Scientist: What is the target, and where does the binder sit?

Colleague: It is a bacterial anti-sigma factor antagonist. The site is a mostly helical surface, with hydrophobic side chains bordered by polar and positively charged ones. All structures, and every verdict on whether binding gains, loses or holds, are computed rather than measured.

Scientist: Here is the target: MSLKVNVEEKSGDVFVFTMAGSIDSDTYKILDDKVMPILDAGAKVAIFDMGGVEYISSMGLNTIFKVQRSLDKTNGTFMMTNIQPQVKKVFDIVKALPSMKVFETIEEVDAYLYKIQQDELEKGNRPL

And here is the starting 64-residue minibinder: NFKEKLEKIKAKLRKLKPKGNPKISEAATLLLEMIDDTEKEDDDDAAEFYESMYEETKELKKQQ

Modelled complex:
């Protein structure tokens, strides 16, 4: 088996998916099957820890973008962290990274989550 | 029709591929493979995303 995906619920609507191996035509369904039911159940934030991902193919990229589009539809947030340099180059080929929320570390992800929660509180204090 | 939109995007990428420098050709090839994969998965929302990716690929001339 060339891909393992572990999920951790950080809070009621925030999930971290930690991956190890390769995301390719043989393994993309492992990722899809793990992630999509959680998104369909109403998760608001999905964080992909890519630290163990050594390879990604076109099918893997397609799966990643499917997840991003799914969260965009529900006004949710998709983030990635710890992308290895050789995998980052694949995203760079298609100019994907500027349009994605990509962080170097999980600590940066936590800081971003804190900021968007504060921004939502400020909006809630100014009724539309 | 989203399949028609995808075919139009593929046609634009095929035209871009032989004209481009190595980075453009590499990006166009990868995007063509991703679009073919999307058609297998019946992902209705992909067309706008791949149109955006085509536009970014055209701009790779500045990075040569």
């Amino acid at each position: 088996m060339s891909l393992k995906v572990n999920v951790e619920e950080k809070s009621g609507d925030v999930f971290v998916f930690t991956m190890a191996g390769s995301i390719d035509s043989d393994t993309y369904k492992i990722l899809d099957d793990k992630v999509m039911p959680i998104l369909d159940a109403g998760a608001k934030v999905a964080i992909f820890d890519m630290g163990g991902v050594e390879y990604i193919s076109s099918m893997g990229l397609n799966t990643i973008f499917k997840v991003q589009r799914s969260l965009d539809k529900t006004n949710g947030t998709f983030m990635m962290t710890n992308i290895q340099p050789q995998v980052k180059k694949v995203f760079d080929i298609v100019k994907a990274l500027p349009s994605m929320k990509v962080f170097e570390t999980i600590e940066e992800v936590d800081a971003y989550l804190y900021k968007i929660q504060q921004d939502e509180l400020e909006k809630g204090n100014r009724p539309l | 029709n989203f399949k028609e939109k995808l075919e139009k995007i593929k046609a634009k990428l095929r035209k871009l591929k032989p004209k481009g420098n190595p980075k453009i050709s590499e990006a166009a090839t990868l995007l063509l493979e991703m679009i073919d994969d999307t058609e297998k998965e019946d992902d209705d929302d992909a067309a706008e995303f791949y149109e955006s990716m085509y536009e970014e690929t055209k701009e790779l001339k500045k990075q040569q």

How do they meet?

Colleague: The binder's second helix runs from target Ile93 and Val94 past Leu61 to Met59. The following loop faces target Arg69 and Lys73, and the third helix covers Phe65 and reaches Lys95.

Scientist: The first round mutates the binder's second helix with Leu30→Phe/Leu31→Phe. What happens?

Colleague: Predicted affinity falls. Leu30 nestles among target Ser58, Leu61, Ile93 and Val94, and Leu31 also touches Val94. The variant has no reliable placement, so crowding by the larger rings is only an inference. Both leucines stay.

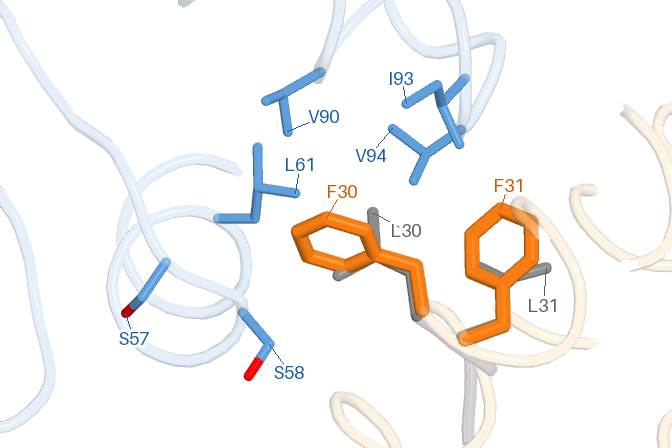
Leu30→Phe/Leu31→Phe near target Leu61, Ile93 and Val94, with old side chains gray, new ones orange and target residues blue. In every panel, a dashed line is a polar contact in that particular model; some don't hold up in repeat predictions, and the text doesn't count them.

Scientist: And Met34→His/Glu41→Tyr, along the same helix?

Colleague: The pair lowers predicted affinity and is dropped. Met34 lies against target Ser58, Leu61 and Phe65, while Glu41 hydrogen-bonds to target Tyr28. The new contacts are uncertain, but a rigid, polar histidine may fit poorly in methionine's place.

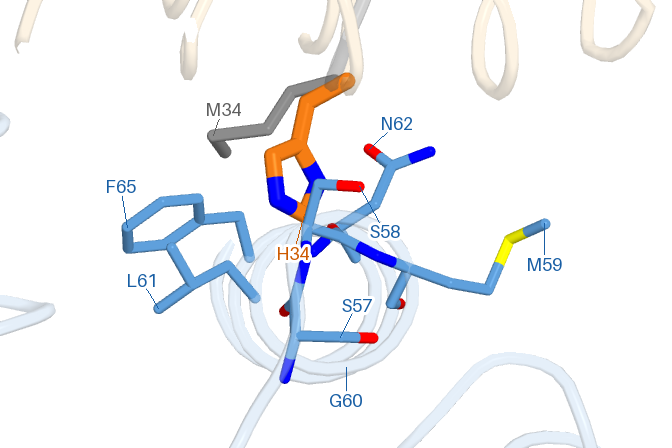
Met34→His overlaid on the earlier pose, near target Ser58, Leu61 and Phe65.

Scientist: What about Thr38→Asn/Phe49→His, in the second and third helices?

Colleague: Predicted affinity rises sharply, making this the working design. Asn38 only grazes target Asn62, which threonine hydrogen-bonded. His49 keeps the ring contact with target Phe65 and adds packing and a hydrogen bond with Arg69, while binder Met53 now reaches Phe65. A polar ring plausibly suits this border between oily and charged surface, though neither mutation is tested alone.

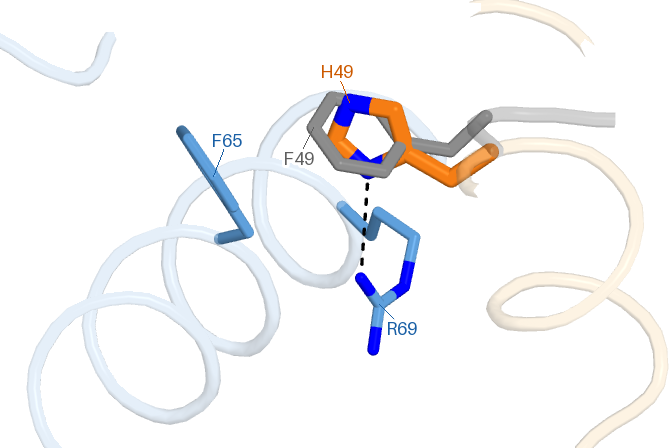
Phe49→His with target Phe65 and Arg69.

Scientist: What does Glu56→Lys do in the third helix?

Colleague: It raises predicted affinity and is kept. The glutamate has no lasting contact, whereas the lysine rests against target Lys95. Both are positive, so packing by the long hydrocarbon stem is a likelier explanation than any attraction between their charges.

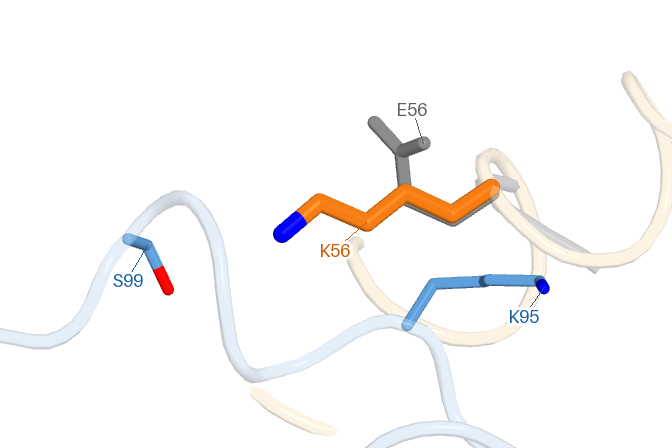
Glu56→Lys with target Lys95 and Ser99.

Scientist: Next is Glu26→Arg/Asp45→His, in the second helix and the loop.

Colleague: Predicted affinity falls steeply. Position 26 still touches target Ile93. His45 lies against target Arg69 and Lys73 but loses aspartate's salt bridge to Lys73, and binder His49 loses its hydrogen bond. Removing negative charge beside that positive patch probably contributes. Both acids stay.

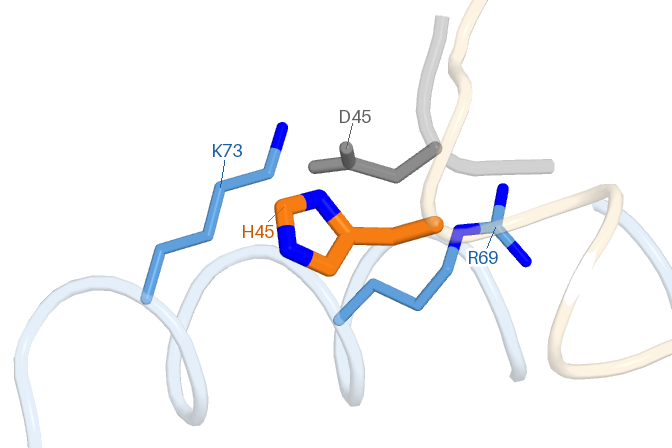
Asp45→His with target Arg69 and Lys73.

Scientist: And Lys8→Ala/Ile24→Val, in the first and second helices?

Colleague: Predicted affinity is essentially unchanged. Neither position steadily touches the target before or after, and the working design stands.

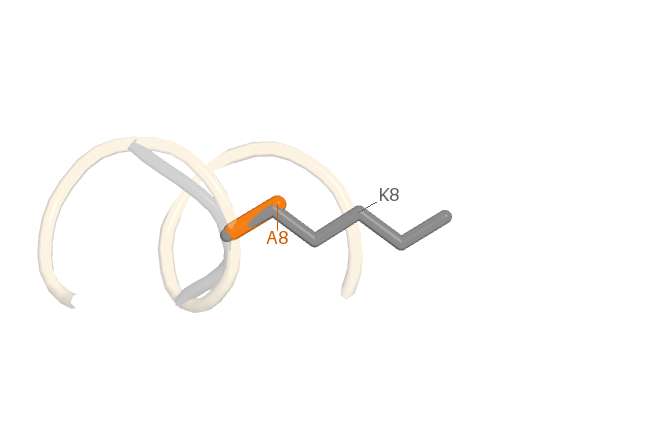
Lys8→Ala, with no target residue close enough to draw.

Scientist: How about Asp37→Glu/Asn38→Leu/Asp43→Glu/Leu60→Pro, spanning the second helix, loop and third helix?

Colleague: There is a large fall in predicted affinity, so none is kept. Asp37 hydrogen-bonds to target Ser58 and the Met59 backbone, Asn38 brushes Asn62, Asp43 pairs with Arg69, and Leu60 leans on Lys95. The variant cannot be placed confidently. Proline may disrupt its helix, but any of the four could contribute.

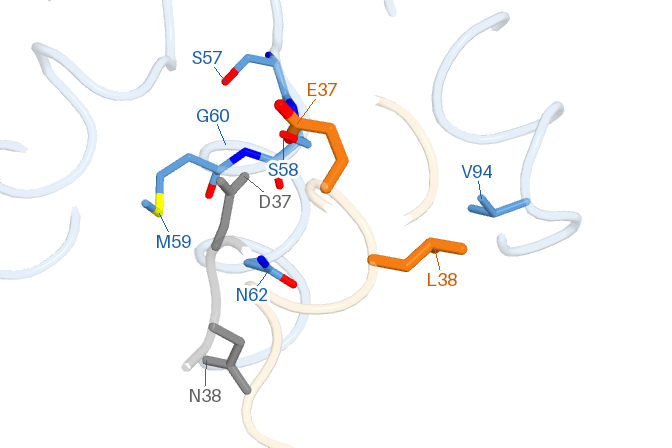
Asp37→Glu/Asn38→Leu overlaid on the earlier pose, near target Ser58, Met59 and Asn62.

Scientist: And Leu30→Ser/Asp37→Glu/Tyr50→Ala/Lys56→Leu, across the second and third helices?

Colleague: Predicted affinity again falls a long way, and the set is discarded. It disturbs Leu30's hydrophobic cluster, Asp37's hydrogen bonds, Tyr50's bond to target Asn62 and Lys56's contact with target Lys95. No dependable arrangement emerges. Small, polar serine may leave leucine's space unfilled.

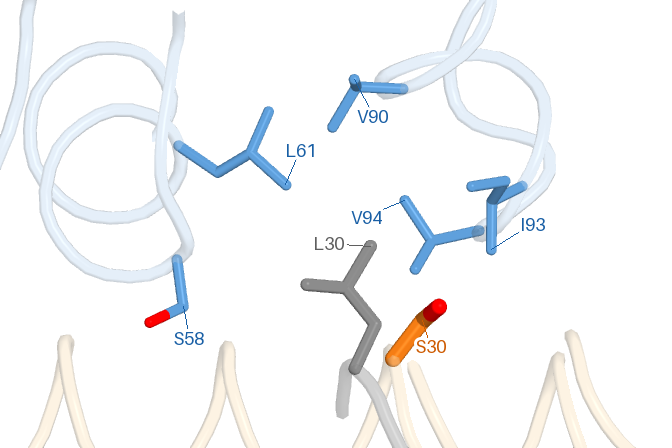
Leu30→Ser overlaid on the earlier pose, near target Leu61, Ile93 and Val94.

Scientist: What comes of Pro22→Ala/Asp37→Gln/Glu39→Ile/Lys40→Ser, all in the second helix?

Colleague: Predicted affinity rises, and all four carry forward. Gln37 keeps aspartate's contacts and adds a backbone hydrogen bond to target Asn62. Two previously unengaged positions join in: Ile39 touches target Tyr28, Met59, Asn62, Thr63 and Lys66, and Ser40 hydrogen-bonds to Arg69. Position 22 stays off the interface. The broader coverage may outweigh the packing lost between binder Leu31 and Val94, and binder Met34 and Asn62.

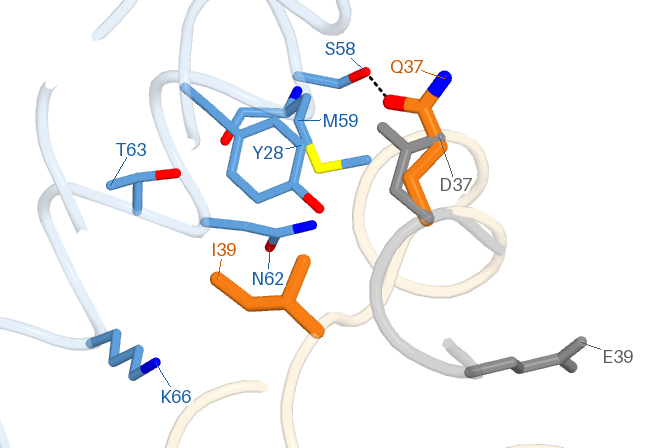
Asp37→Gln/Glu39→Ile with target Tyr28, Ser58, Met59 and Asn62.

Scientist: Then Leu30→Ile/Gln37→Asp/Asp43→Tyr/Tyr50→Trp?

Colleague: Predicted affinity falls heavily, leaving the working design as it is. Leu30's packing, Gln37's hydrogen bonds, Asp43's salt bridge, now to target Lys73, and Tyr50's bond to Asn62 are all affected. Lost charge or altered shape could matter, but without a trustworthy structure the cause stays open.

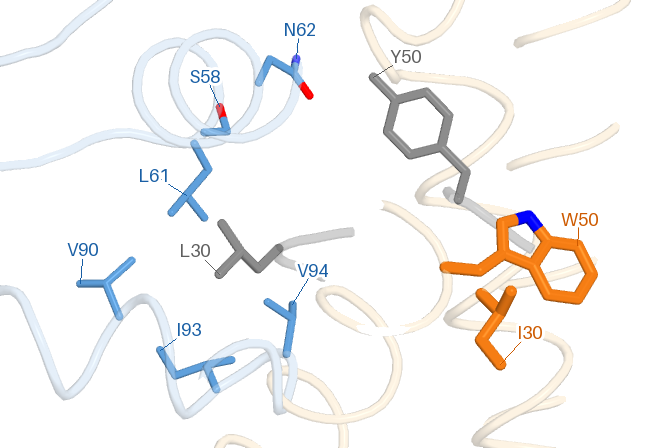
Leu30→Ile/Tyr50→Trp overlaid on the earlier pose, near target Leu61, Asn62 and Val94.

Scientist: What does Leu31→Asn do in the second helix?

Colleague: It lowers predicted affinity and is set aside. Leu31 has no steady contact at this stage, and asparagine only skims target Val94. Binder Met34 regains packing with Asn62, while His49 loses its hydrogen bond to Arg69. The local contacts do not explain the fall well.

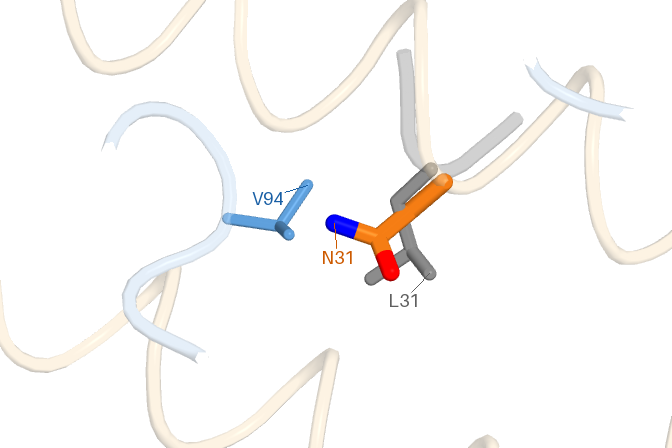
Leu31→Asn with target Val94.

Scientist: And Leu31→Asn/Met53→Gln, which also involves the third helix?

Colleague: Here predicted affinity falls sharply, and neither is kept. Met53 sits against target Phe65 and Val94, and the variant's position is unresolved. Since the loss exceeds that from Leu31→Asn alone, the glutamine probably adds to it.

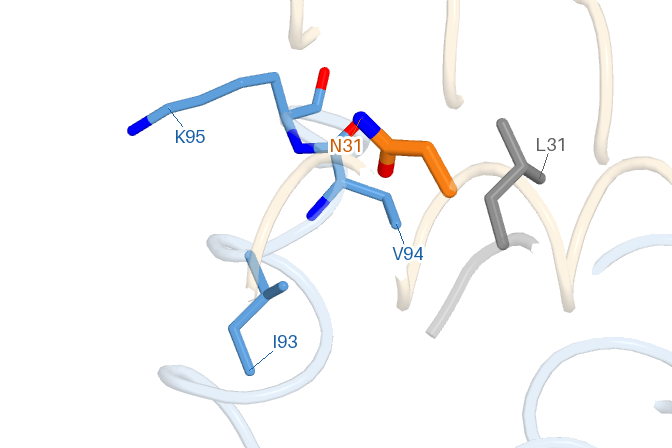
Leu31→Asn overlaid on the earlier pose, near target Ile93, Val94 and Lys95.

Scientist: How does Glu26→Lys/His49→Arg fare?

Colleague: A steep fall in predicted affinity rules it out. Lys26 still touches target Ile93. Arg49 keeps target Phe65 but leaves Arg69 and hydrogen-bonds to Gln68, perhaps through charge repulsion. Binder Leu31 regains Val94, but Ile39, Asp45 and Met53 lose packing with target Lys66, Lys73 and Val94, respectively. Both rounds with a positive residue at 26 fare poorly, so that may matter too.

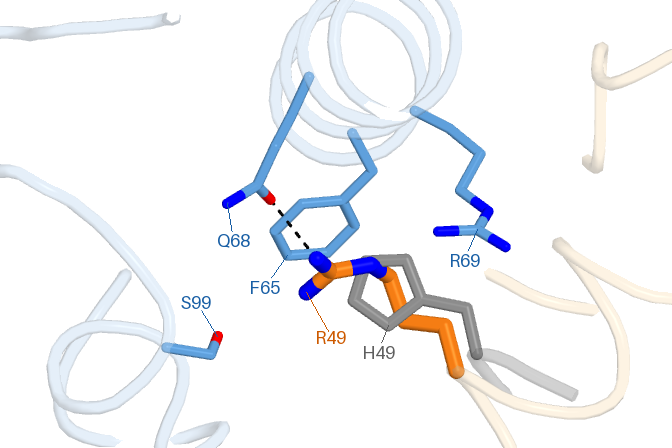
His49→Arg with target Phe65, Gln68 and Arg69.

Scientist: What about Met53→Gln by itself?

Colleague: Predicted affinity falls greatly, with no convincing bound arrangement, so methionine stays. Glutamine is similar in length but ends in a polar amide, which suggests that target Phe65 and Val94 need a nonpolar partner here.

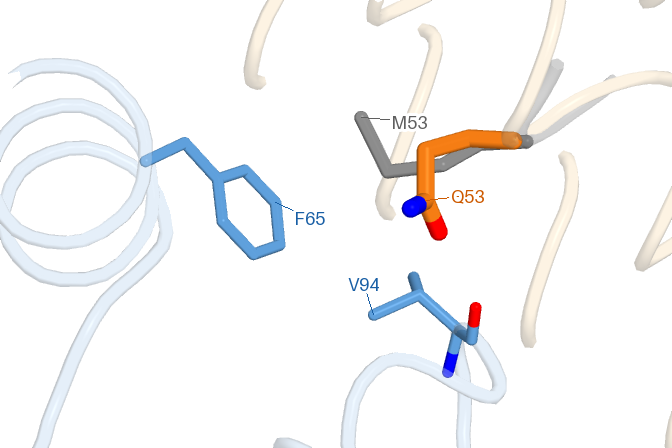
Met53→Gln with target Phe65 and Val94.

Scientist: And Pro18→Ala/Asp42→Glu, in the first helix and the loop?

Colleague: Predicted affinity holds about level. Old and new residues alike lack persistent target contacts, and the mutations are not adopted.

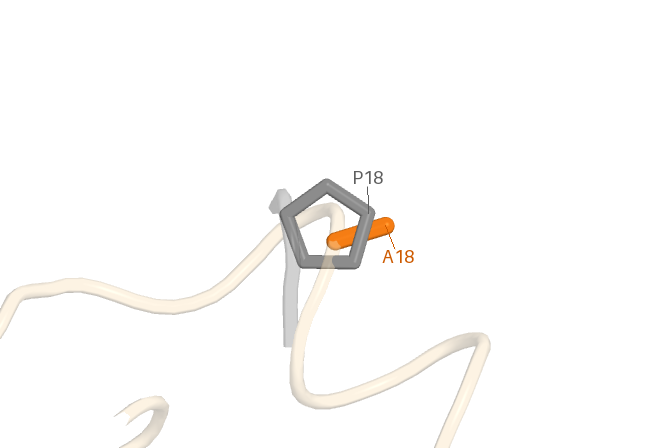
Pro18→Ala, with no target residue near enough to show.

Scientist: What follows from Met34→Asn in the second helix?

Colleague: A large fall in predicted affinity, so Met34 remains. It fits against target Ser58, Leu61 and Phe65, and its backbone hydrogen-bonds to Asn62. The variant cannot be positioned reliably. Asparagine has the same backbone, so the likely loss is methionine's long, flexible, hydrophobic side chain.

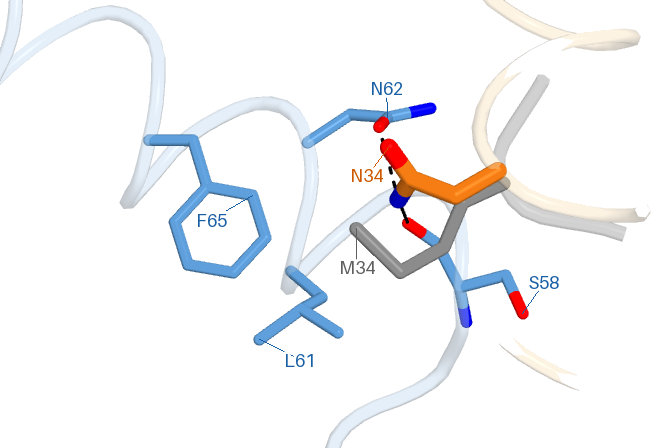
Met34→Asn with target Ser58, Leu61, Asn62 and Phe65.

Scientist: How about Glu41→Leu/Tyr50→Met, in the second and third helices?

Colleague: Predicted affinity rises, and both enter the working design. Glu41 has no steady partner by now, whereas leucine meets target Met59, a reasonable hydrophobic match. Met50 gives up tyrosine's hydrogen bond and scarcely reaches target Asn62. Binder Leu31 and Met34 regain packing with Val94 and Asn62, and Glu33 hydrogen-bonds to Ser58. Meanwhile binder Gln37 loses its backbone bond to Asn62, and Ile39 leaves Tyr28 and Met59. Neither mutation can take sole credit.

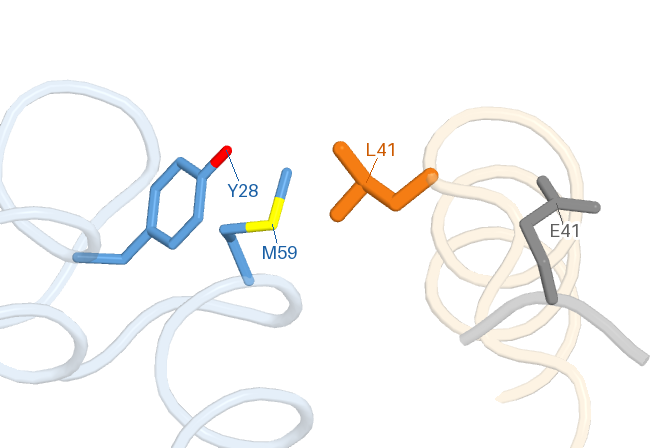
Glu41→Leu near target Tyr28 and Met59, with the old binder overlaid on the new pose.

Scientist: And Met34→Gln/Gln37→Glu/Leu41→His/Met53→Gln?

Colleague: Predicted affinity falls markedly, and the set is rejected. Polar residues replace hydrophobic ones covering target Met59, Leu61, Phe65, Val94 and Ala96, and an acid replaces the amide bonded to Ser58, Met59 and Asn62. The new contacts are unclear, though Met53→Gln alone already causes a large predicted loss.

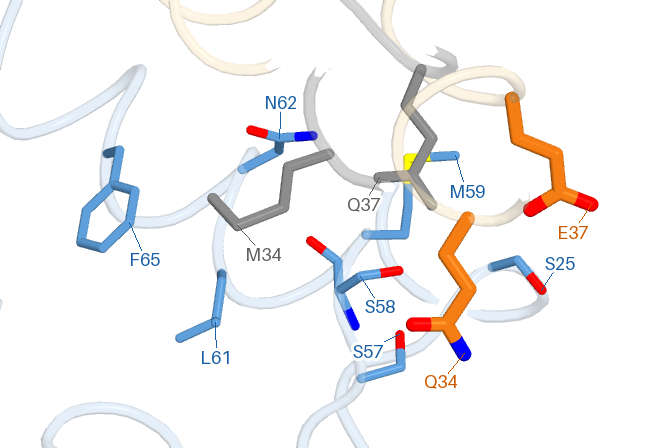
Met34→Gln/Gln37→Glu overlaid on the earlier pose, near target Ser58, Met59, Asn62 and Phe65.

Scientist: Which design comes out best overall?

Colleague: The one carrying Pro22→Ala/Asp37→Gln/Thr38→Asn/Glu39→Ile/Lys40→Ser/Glu41→Leu/Phe49→His/Tyr50→Met/Glu56→Lys. Its predicted affinity is far above the starting design's, and its interface is modelled with confidence.

Its sequence is: NFKEKLEKIKAKLRKLKPKGNAKISEAATLLLEMIDQNISLDDDDAAEHMESMYEKTKELKKQQ

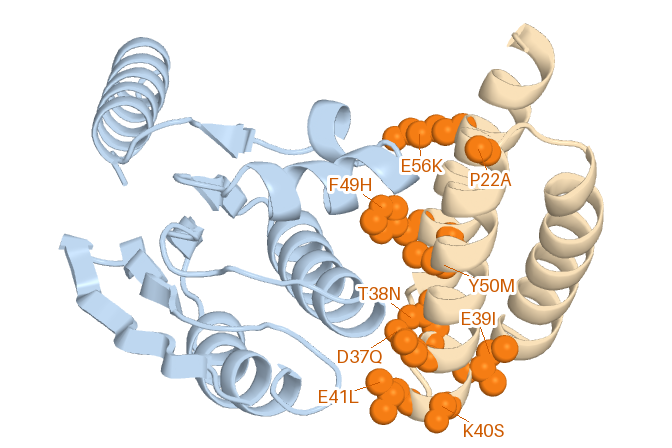
The whole final complex, with the target pale blue, the binder pale orange and side chains that differ from the start as orange spheres.

Scientist: So what does this target want from a binder?

Colleague: The predictions favor a hydrophobic center, with binder Leu30, Leu31, Met34 and Met53 covering target Leu61, Phe65, Ile93 and Val94. Single mutations support this most strongly at 34 and 53, and also at 31.

Around that center, they favor binder amides at 37 and 38, both hydrogen-bonded to target Asn62 in the final model, leucine at 41 against Met59, histidine at 49 against Phe65, and lysine at 56 reaching the Lys95 backbone. Binder acids at 43 and 45 complement target Arg69 and Lys73. Of these outer choices, only Lys56 is tested alone.

They argue against polar replacements in the center and, more tentatively because those mutations come in groups, against reshaping Leu30, removing the loop's salt bridges, or placing positive charges at 26 and 49.